Q: A tyrosine on one of the target's strands lies in the middle of this site. What protein is it part of, and what binder faces it?

A: The target is a YgiT-type zinc finger protein, or one domain of it, and the design is a 72-residue minibinder. All structures and binding outcomes here are computed, and none has been measured.

Q: The target's sequence is: MQRKRKNMMDTCIWCKNSKLRDGETDIEVNIAGEVVIFPGIKCKICPECGEKYYDADSEQQKHIDEITHRLHTHYKSLHLRRKLSRSGDSLLLRIPRDVEREYGLNENIEVEISAYDKKKIIIEVV

The starting binder, our first reference, is: QNPPAPFPIKLLSGYDPEEREKEFDRMNEFLAENDPEMAEEFEEFIEEYRKIEDPLERFQAMFYFMADMLQQ

This is the structural model for those sequences.
């Protein structure tokens, strides 16, 4: 049998005879009162009822693993409030010790700094 | 290899417990009729899922469960 998994997901589980269509969606997740959005997630969509189903594509799996790591990082670091400090002409953001330990940060670690919408700065360990 | 179970994406949302249990019941009913082996896996999973207090860990647990089941 050339395909081991037969596609019962080609049909909506609620509408029974409605064929699912390929699509993409943003997934909104409410975690601890904060809405987190995962953009561009591949899904199967029922054109009758609009139900969206997770689409298990190996490339999407890797992408979603990356998103999950970012989500984990975001919530484990909590919503900490810190003032920037100044050293000479430079501003500093001091990494809280708990975040330092959790992500294994030290002076030998490189990070990538991304900024968008003028309110968010993302720091990723490389 | 079993056919992929169609997991609604809304299972990933942080439902309050009452809405969550309704969606679990709905999914259990479907799985029991269409994929009894996965129904058993899902029942075992949601028993552990209910014990998770951290919303982030609950999200990750559900997400990895869905990914694992769909790749079998």
């Amino acid at each position: 049998m050339q395909r081991k998994r037969k596609n019962m997901m080609d049909t909506c589980i609620w509408c029974k005879n409605s064929k699912l269509r390929d699509g993409e969606t943003d997934i909104e997740v409410n975690i601890a009162g904060e809405v987190v959005i995962f953009p561009g997630i591949k899904c199967k969509i029922c054109p009758e009822c609009g139900e969206k189903y997770y689409d298990a594509d190996s490339e999407q799996q890797k992408h979603i693993d990356e998103i999950t790591h970012r989500l984990h990082t975001h919530y484990k670091s909590l919503h900490l409030r810190r003032k920037l400090s100044r050293s000479g002409d430079s501003l500093l953001l001091r990494i809280p010790r708990d975040v330092e330990r959790e992500y294994g940060l030290n002076e030998n670690i490189e990070v990538e700094i991304s900024a968008y919408d003028k309110k968010k700065i993302i720091i990723e360990v490389v | 290899q079993n056919p992929p179970a169609p997991f609604p994406i809304k299972l990933l949302s942080g439902y309050d417990p009452e809405e969550r249990e309704k969606e679990f019941d709905r999914m259990n009913e479907f799985l029991a009729e269409n994929d009894p082996e996965m129904a058993e896996e899902f029942e075992e999973f949601i028993e552990e899922y209910r014990k998770i207090e951290d919303p982030l860990e609950r999200f990750q647990a559900m997400f990895y469960f869905m990914a694992d089941m769909l790749q079998q």

How do they meet?

A: Binder F7 and I9 form backbone hydrogen bonds with target Y54, that tyrosine, and K52. The binder's helix 2 rests on target I13 and W14, while its helix 4 runs from target I31 across to Y54. Every swap is made in the binder.

Q: What's the binding verdict on P6I, F7M and L70Q?

A: No real change is predicted, so the reference stays. In the binder's opening loop, I6 keeps target M9 and Y53 but loses I13, and M7 retains the backbone bond to target Y54. In helix 4, Q70 trades packing on target Y54 for hydrogen bonds to the backbone of Y54 and A56, perhaps an even exchange.

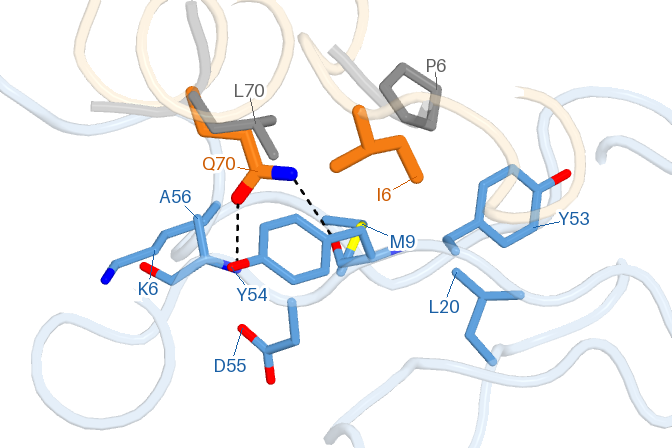
L70Q and P6I near target M9, Y53, Y54 and A56, with old side chains gray, new ones orange and target residues blue. Each close-up shows one of several predicted models, with close polar atoms joined by dashes; a bond that most other predictions lack is treated as absent in the text.

Q: Would I regret ordering F59M with A67K?

A: Not really; predicted binding is similar, and the reference stands. Both sit in helix 4. Methionine covers target V29 and F38 as phenylalanine does, suggesting that this greasy patch doesn't require a ring. K67 reaches target Q61, which alanine only grazes, but binder P6 and L70 lose some packing.

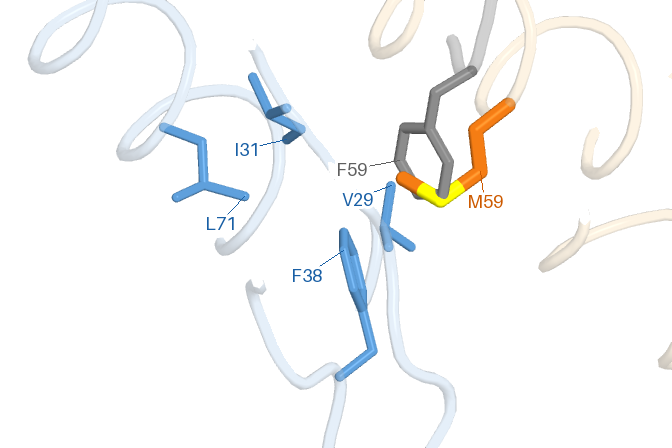
F59M beside target V29, I31, F38 and L71.

Q: Would R26E, N34I and M66L raise or lower binding?

A: Lower it, the model suggests, with no trustworthy pose. In the reference, R26 in helix 2 lies on target W14, N34 brushes target M8, and M66 in helix 4 rests on target Y54. Glutamate suits an aromatic face less than arginine does and might repel target E51, but no swap is isolated.

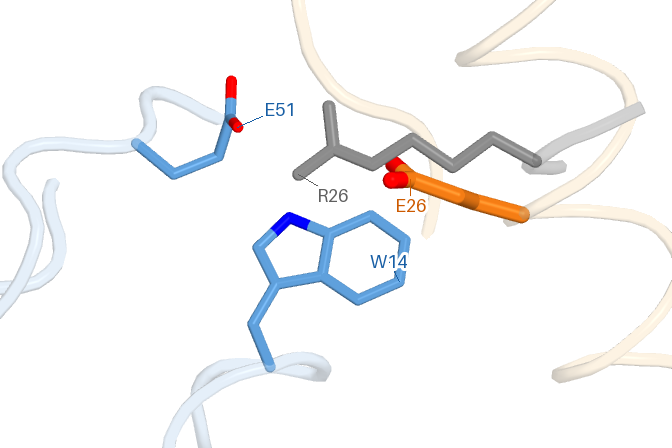
R26E near target W14 and E51.

Q: How would you categorise F30Y with F63V?

A: Affinity-enhancing in the prediction, and this becomes the reference. Helix 2's Y30 keeps target I13 and exchanges M8 for W14. In helix 4, V63 only skims target Y54 and I64, where phenylalanine packs. Meanwhile binder I9, L12 and Y64 gain target C43, Y54 and Q61, respectively. Less bulk may let the surfaces settle together, though either swap could be responsible.

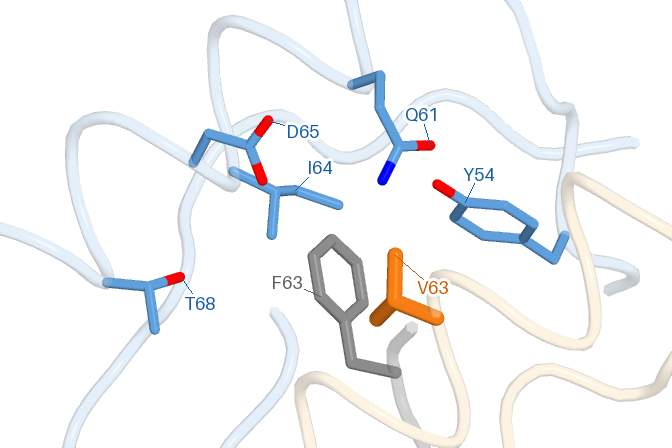
F63V among target Y54, Q61, I64, D65 and T68.

Q: Do L12R and L56S make a better or worse binder?

A: A far worse one is predicted, and its placement is unreliable. L12 in helix 1 covers target I27 and Y54; L56 in helix 4 nestles among target I31, T68, L71 and H72. Charged arginine and small, polar serine plausibly both suit these nonpolar contacts poorly.

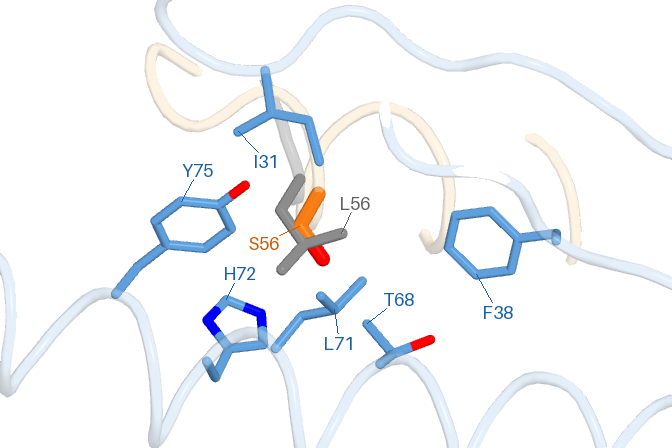
L56S, laid onto the earlier pose, near target I31, T68, L71 and H72.

Q: What's the verdict on K10P and L70F?

A: Much weaker predicted binding, without a dependable pose. Proline removes binder K10's salt bridge to target E51 and could distort the backbone next to I9. Phenylalanine may crowd the spot where binder L70 meets target M8 and A56.

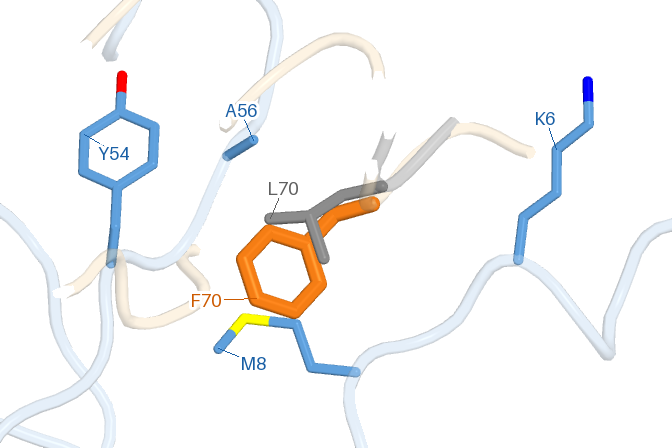
L70F, laid onto the earlier pose, near target M8, Y54 and A56.

Q: Would Y30N with Y64F be a regrettable order?

A: Not especially; binding is expected to hold, and the reference is unchanged. Binder N30 still touches target I13 and W14 and adds a hydrogen bond to I13's backbone. In helix 4, F64 lacks the hydroxyl that bonds to target D65 and leaves Q61. The gain and losses may cancel.

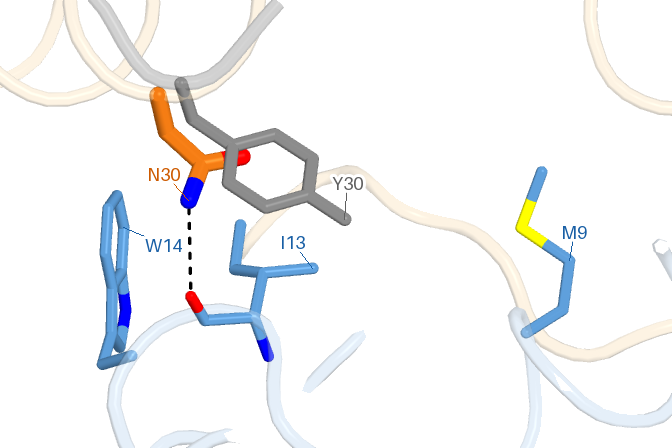
Y30N beside target M9, I13 and W14.

Q: Should P6I, S13T and P55S raise or lower binding?

A: Raise it, by the prediction, and all three carry forward. Binder I6 keeps only target I13, giving up M8, M9 and Y53. In helix 1, T13, with its extra methyl, packs against target I27, which serine hardly reaches. At the start of helix 4, S55 replaces proline's contact with target I31 by a hydrogen bond to A32's backbone. Binder A5 also gains target K44. The credit can't be divided.

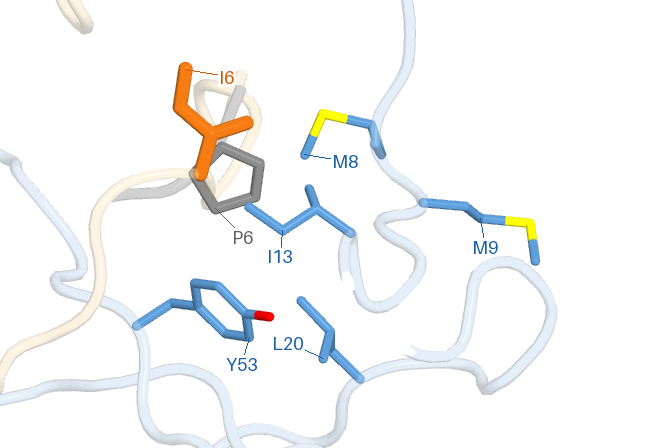
P6I near target M8, M9, I13 and Y53.

Q: Which category fits R26Y, D35F and Q72D?

A: Strongly affinity-reducing, as modelled, with a shifted pose. Binder Y26 keeps target W14 but cannot form arginine's salt bridge to E51. F35, in a loop, gains packing on target R5 and M8, while terminal D72 loses glutamine's hydrogen bonds to target R3 and R5. The lost polar links may outweigh the added packing.

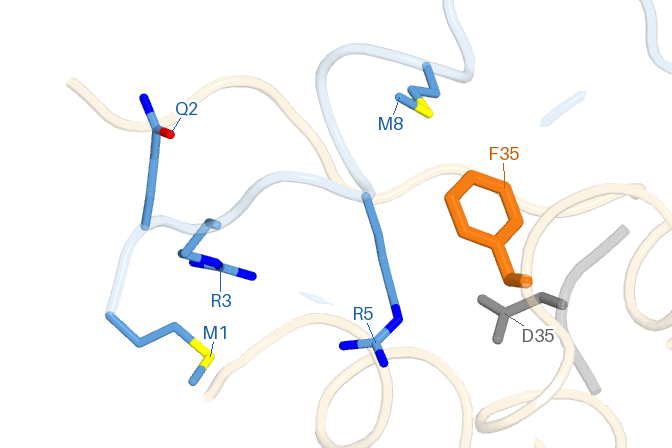
D35F near target R3, R5 and M8.

Q: Is the binder better or worse with A5V and F7V?

A: Far worse, the model says, and it shifts. In the opening loop, V5 loses alanine's contacts with target K44 and Y53. Binder V7 still bonds to the backbone of target Y54, so that bond alone seems insufficient. Branching close to the backbone might disturb the loop's fit.

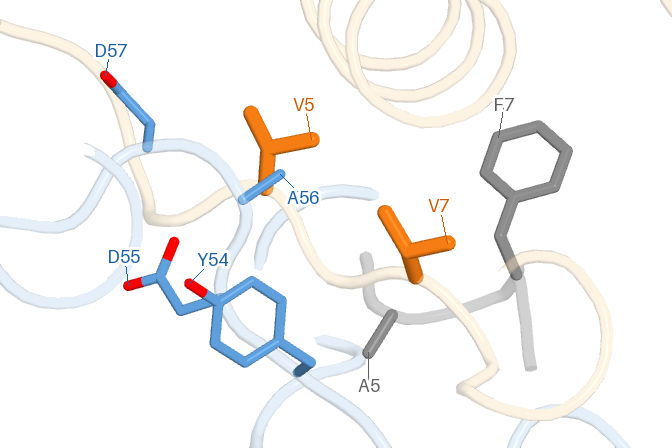
A5V and F7V near target Y54, D55 and A56, with the old binder laid onto the new pose.

Q: What's the verdict on F7P with S55N?

A: Much weaker predicted binding, in a different pose. Binder P7 loses the bond to target Y54, plausibly because proline has no backbone NH to donate. Binder N55 leaves target A32 and merely brushes E24, P39 and G40.

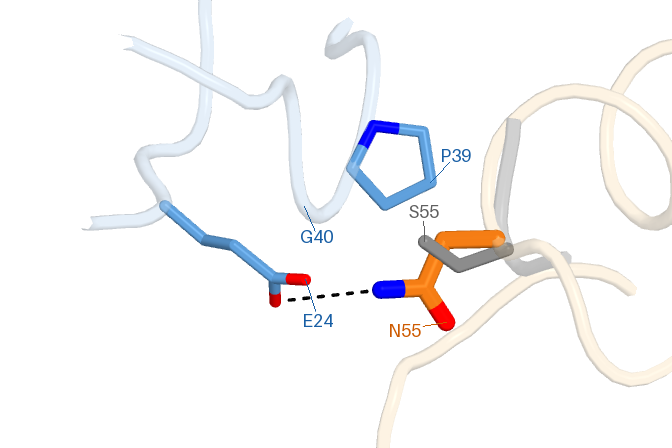
S55N near target E24, P39 and G40, with the old binder laid onto the new pose.

Q: Would I regret P8T and K10H?

A: Probably; predicted binding falls sharply, and no convincing pose emerges. Binder P8 rests on target E51 and Y53, and its ring may stiffen the loop between the backbone bonds. Binder K10 only grazes target E51 in this reference, so losing that contact explains little.

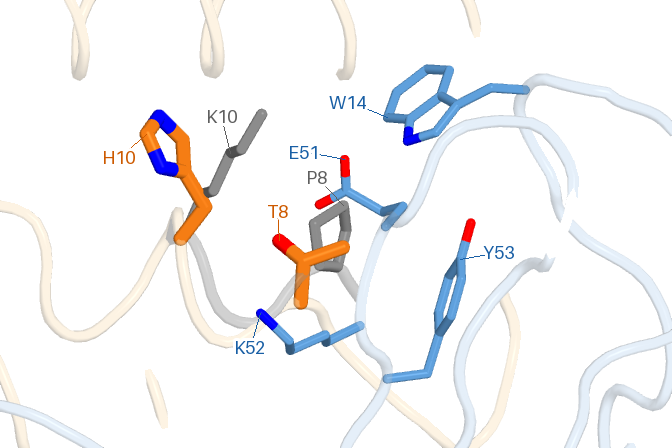
P8T and K10H near target W14, E51, K52 and Y53.

Q: Would N2F and V63W push binding up or down?

A: Down, according to the model. Near the binder's N-terminus, F2 finds target R5, where asparagine has no steady partner. Binder W63 extends beyond valine's contact with target I64 to Y54, Q61 and D65, and hydrogen-bonds to Y54. Yet binder L12 and T13 lose their packing, so the large ring may prop helix 1 away.

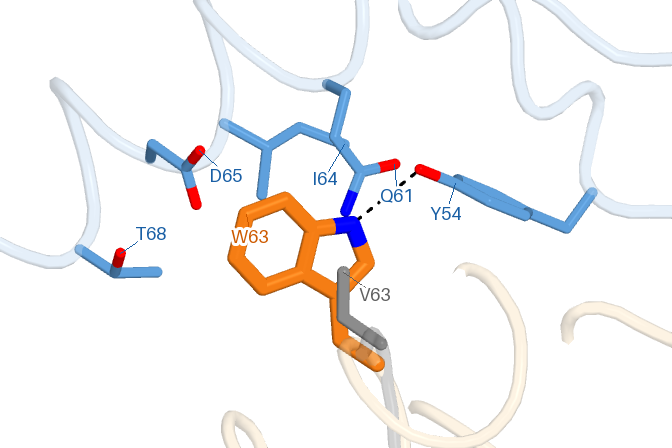
V63W among target Y54, Q61, I64 and D65.

Q: How do you classify P4Y with M69D?

A: Affinity-neutral in the prediction, so neither is kept. Binder position 4, in the opening loop, goes from brushing target D10 to brushing R3, R5 and N7. Position 69, in helix 4, skims target R3 either way. Both appear peripheral.

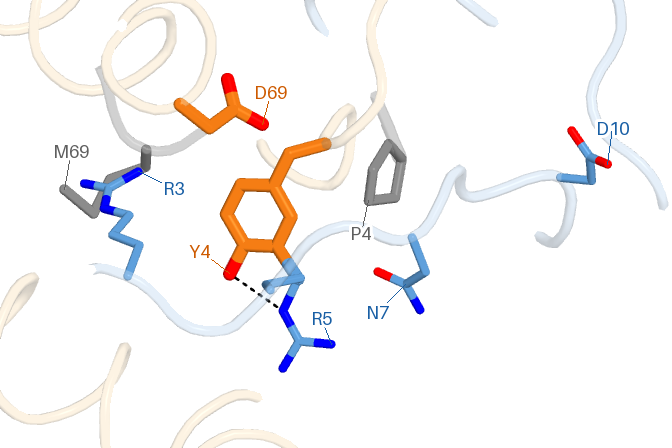
P4Y and M69D near target R3, R5, N7 and D10.

Q: Do N34V and Q71R give a better or worse binder?

A: A comparable one is expected, leaving the reference in place. V34 in helix 2 just reaches target K4, while asparagine has no lasting contact. R71 in helix 4 loses glutamine's backbone hydrogen bond to target R5, which therefore looks dispensable.

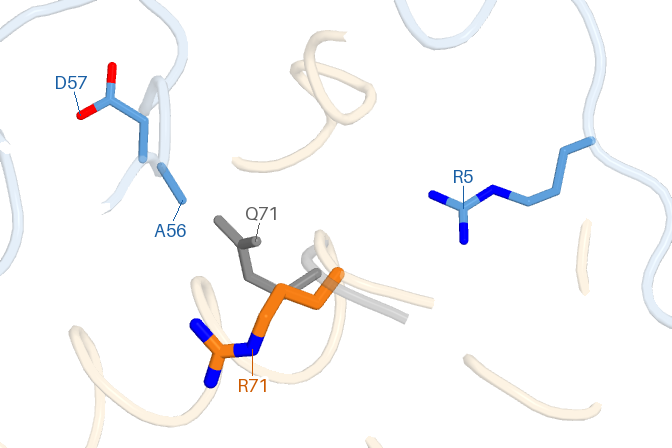
Q71R near target R5, A56 and D57.

Q: What's the verdict on M27Q and E37R?

A: Little predicted change, and the reference holds. Helix 2's Q27 gives up methionine's faint touch on target I13. Position 37, in helix 3, has no steady partner with either charge, so there is probably little at stake.

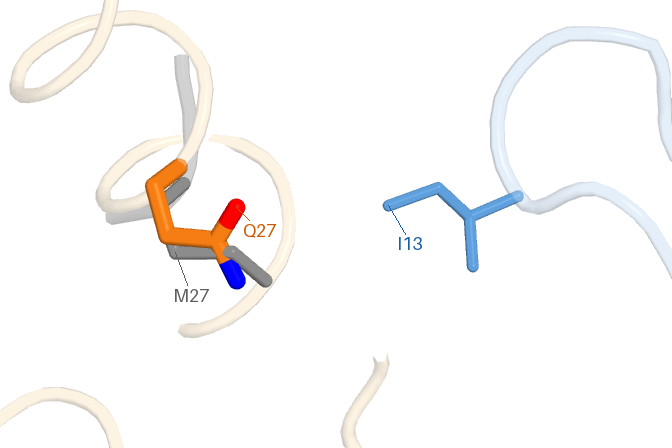
M27Q near target I13.

Q: Would I regret ordering F7A, S55A and L70I?

A: Probably; modelled binding weakens and the pose moves. Binder A7 keeps its backbone bond to target Y54. Binder A55 touches target I31 but lacks the hydroxyl to bond with A32. Binder I70 adds target Y54 to leucine's A56 contact. Binder A5, P8 and L12 lose packing, which may contribute.

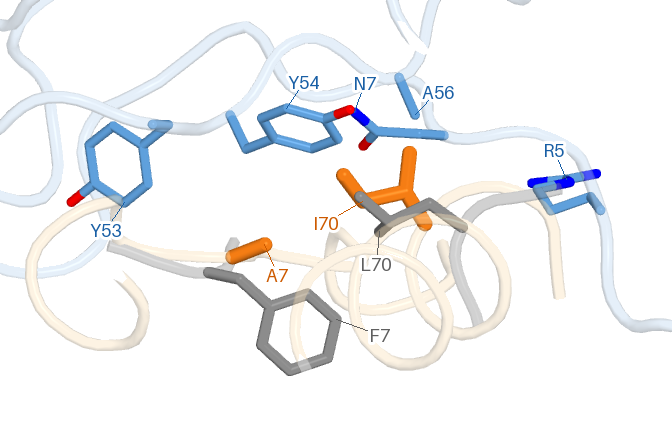
L70I and F7A near target Y53, Y54 and A56.

Q: Should S55Y with Q72W raise or lower binding?

A: Lower it, as predicted. Binder Y55 leans on target I31 instead of bonding to A32, and binder W72 only skims target R5, losing glutamine's hydrogen bonds. Binder L12, F59 and Y64 also shed contacts. The rings seem poor substitutes for these polar groups.

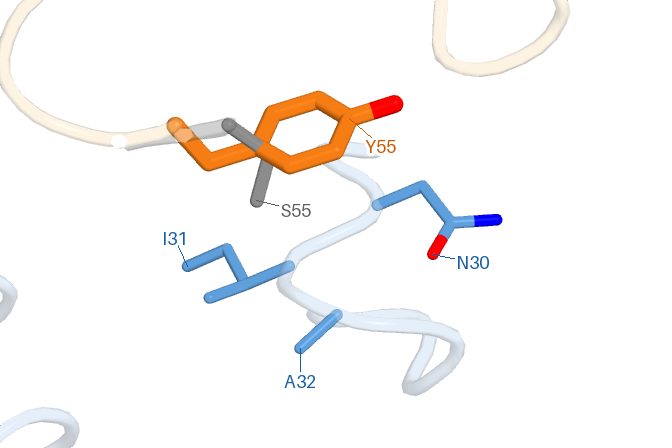
S55Y near target N30, I31 and A32.

Q: Which category do D54S and L70A fall into?

A: Affinity-enhancing, as computed, making this the reference. Binder position 54, in the loop before helix 4, has no steady target contact before or after. Binder A70 barely reaches target A56, where leucine packs. Binder I6 gains target M9 and Y53 and binder M27 gains target I13, while binder A5 and Y64 lose packing. A smaller side chain may ease the fit, but the contacts don't settle the cause.

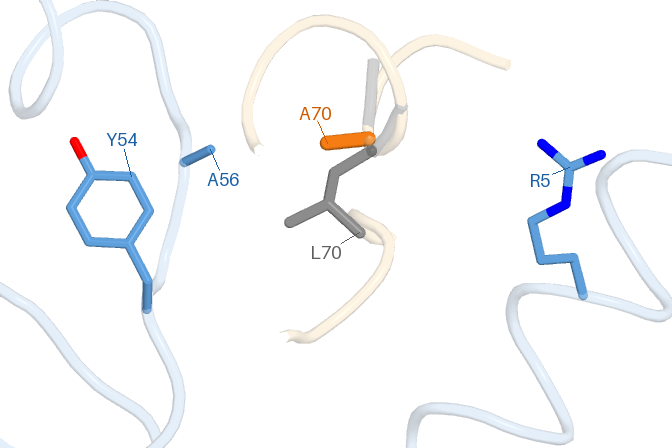
L70A near target R5, Y54 and A56.

Q: Which design comes out best overall?

A: The one from that round, with P6I, S13T, F30Y, D54S, P55S, F63V and L70A. Its predicted binding is far better than the start's, and its modelled interface is confident.

Its sequence is: QNPPAIFPIKLLTGYDPEEREKEFDRMNEYLAENDPEMAEEFEEFIEEYRKIESSLERFQAMVYFMADMAQQ

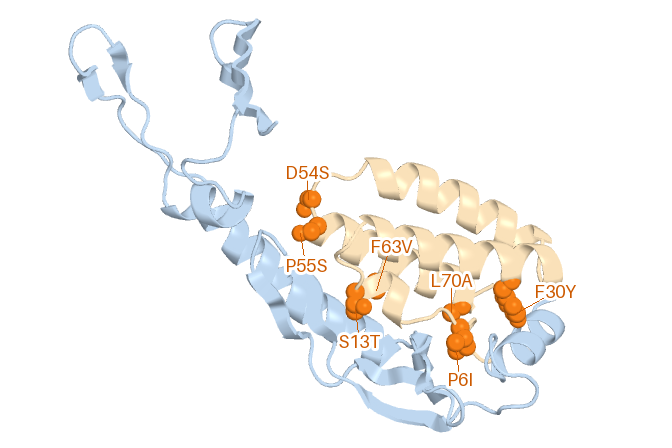
The final complex, with the target pale blue, the binder pale orange and side chains that differ from the start as orange spheres.

Q: What does this target want from a binder?

A: Swaps come in groups, so each preference is an inference. The predictions favor backbone pairing of binder F7 and I9 with target Y54 and K52, with phenylalanine or methionine at 7 and proline at 8. They favor hydrophobic binder residues at 9 and 12 around target I27 and Y54, at 56 against target I31 and L71, and at 59 over target V29 and F38.

On the polar side, they favor binder R26 by target W14 and E51, and S55 bonding to the backbone of target A32. Tyrosine or asparagine serves at binder position 30, by target I13 and W14. At binder positions 63 and 70, near target Y54 and A56, they lean toward small side chains such as valine and alanine.

The predictions argue against large rings at those two positions, proline at binder 7 or 10, polar replacements for binder L12 and L56, and giving up binder R26, S55 or Q72.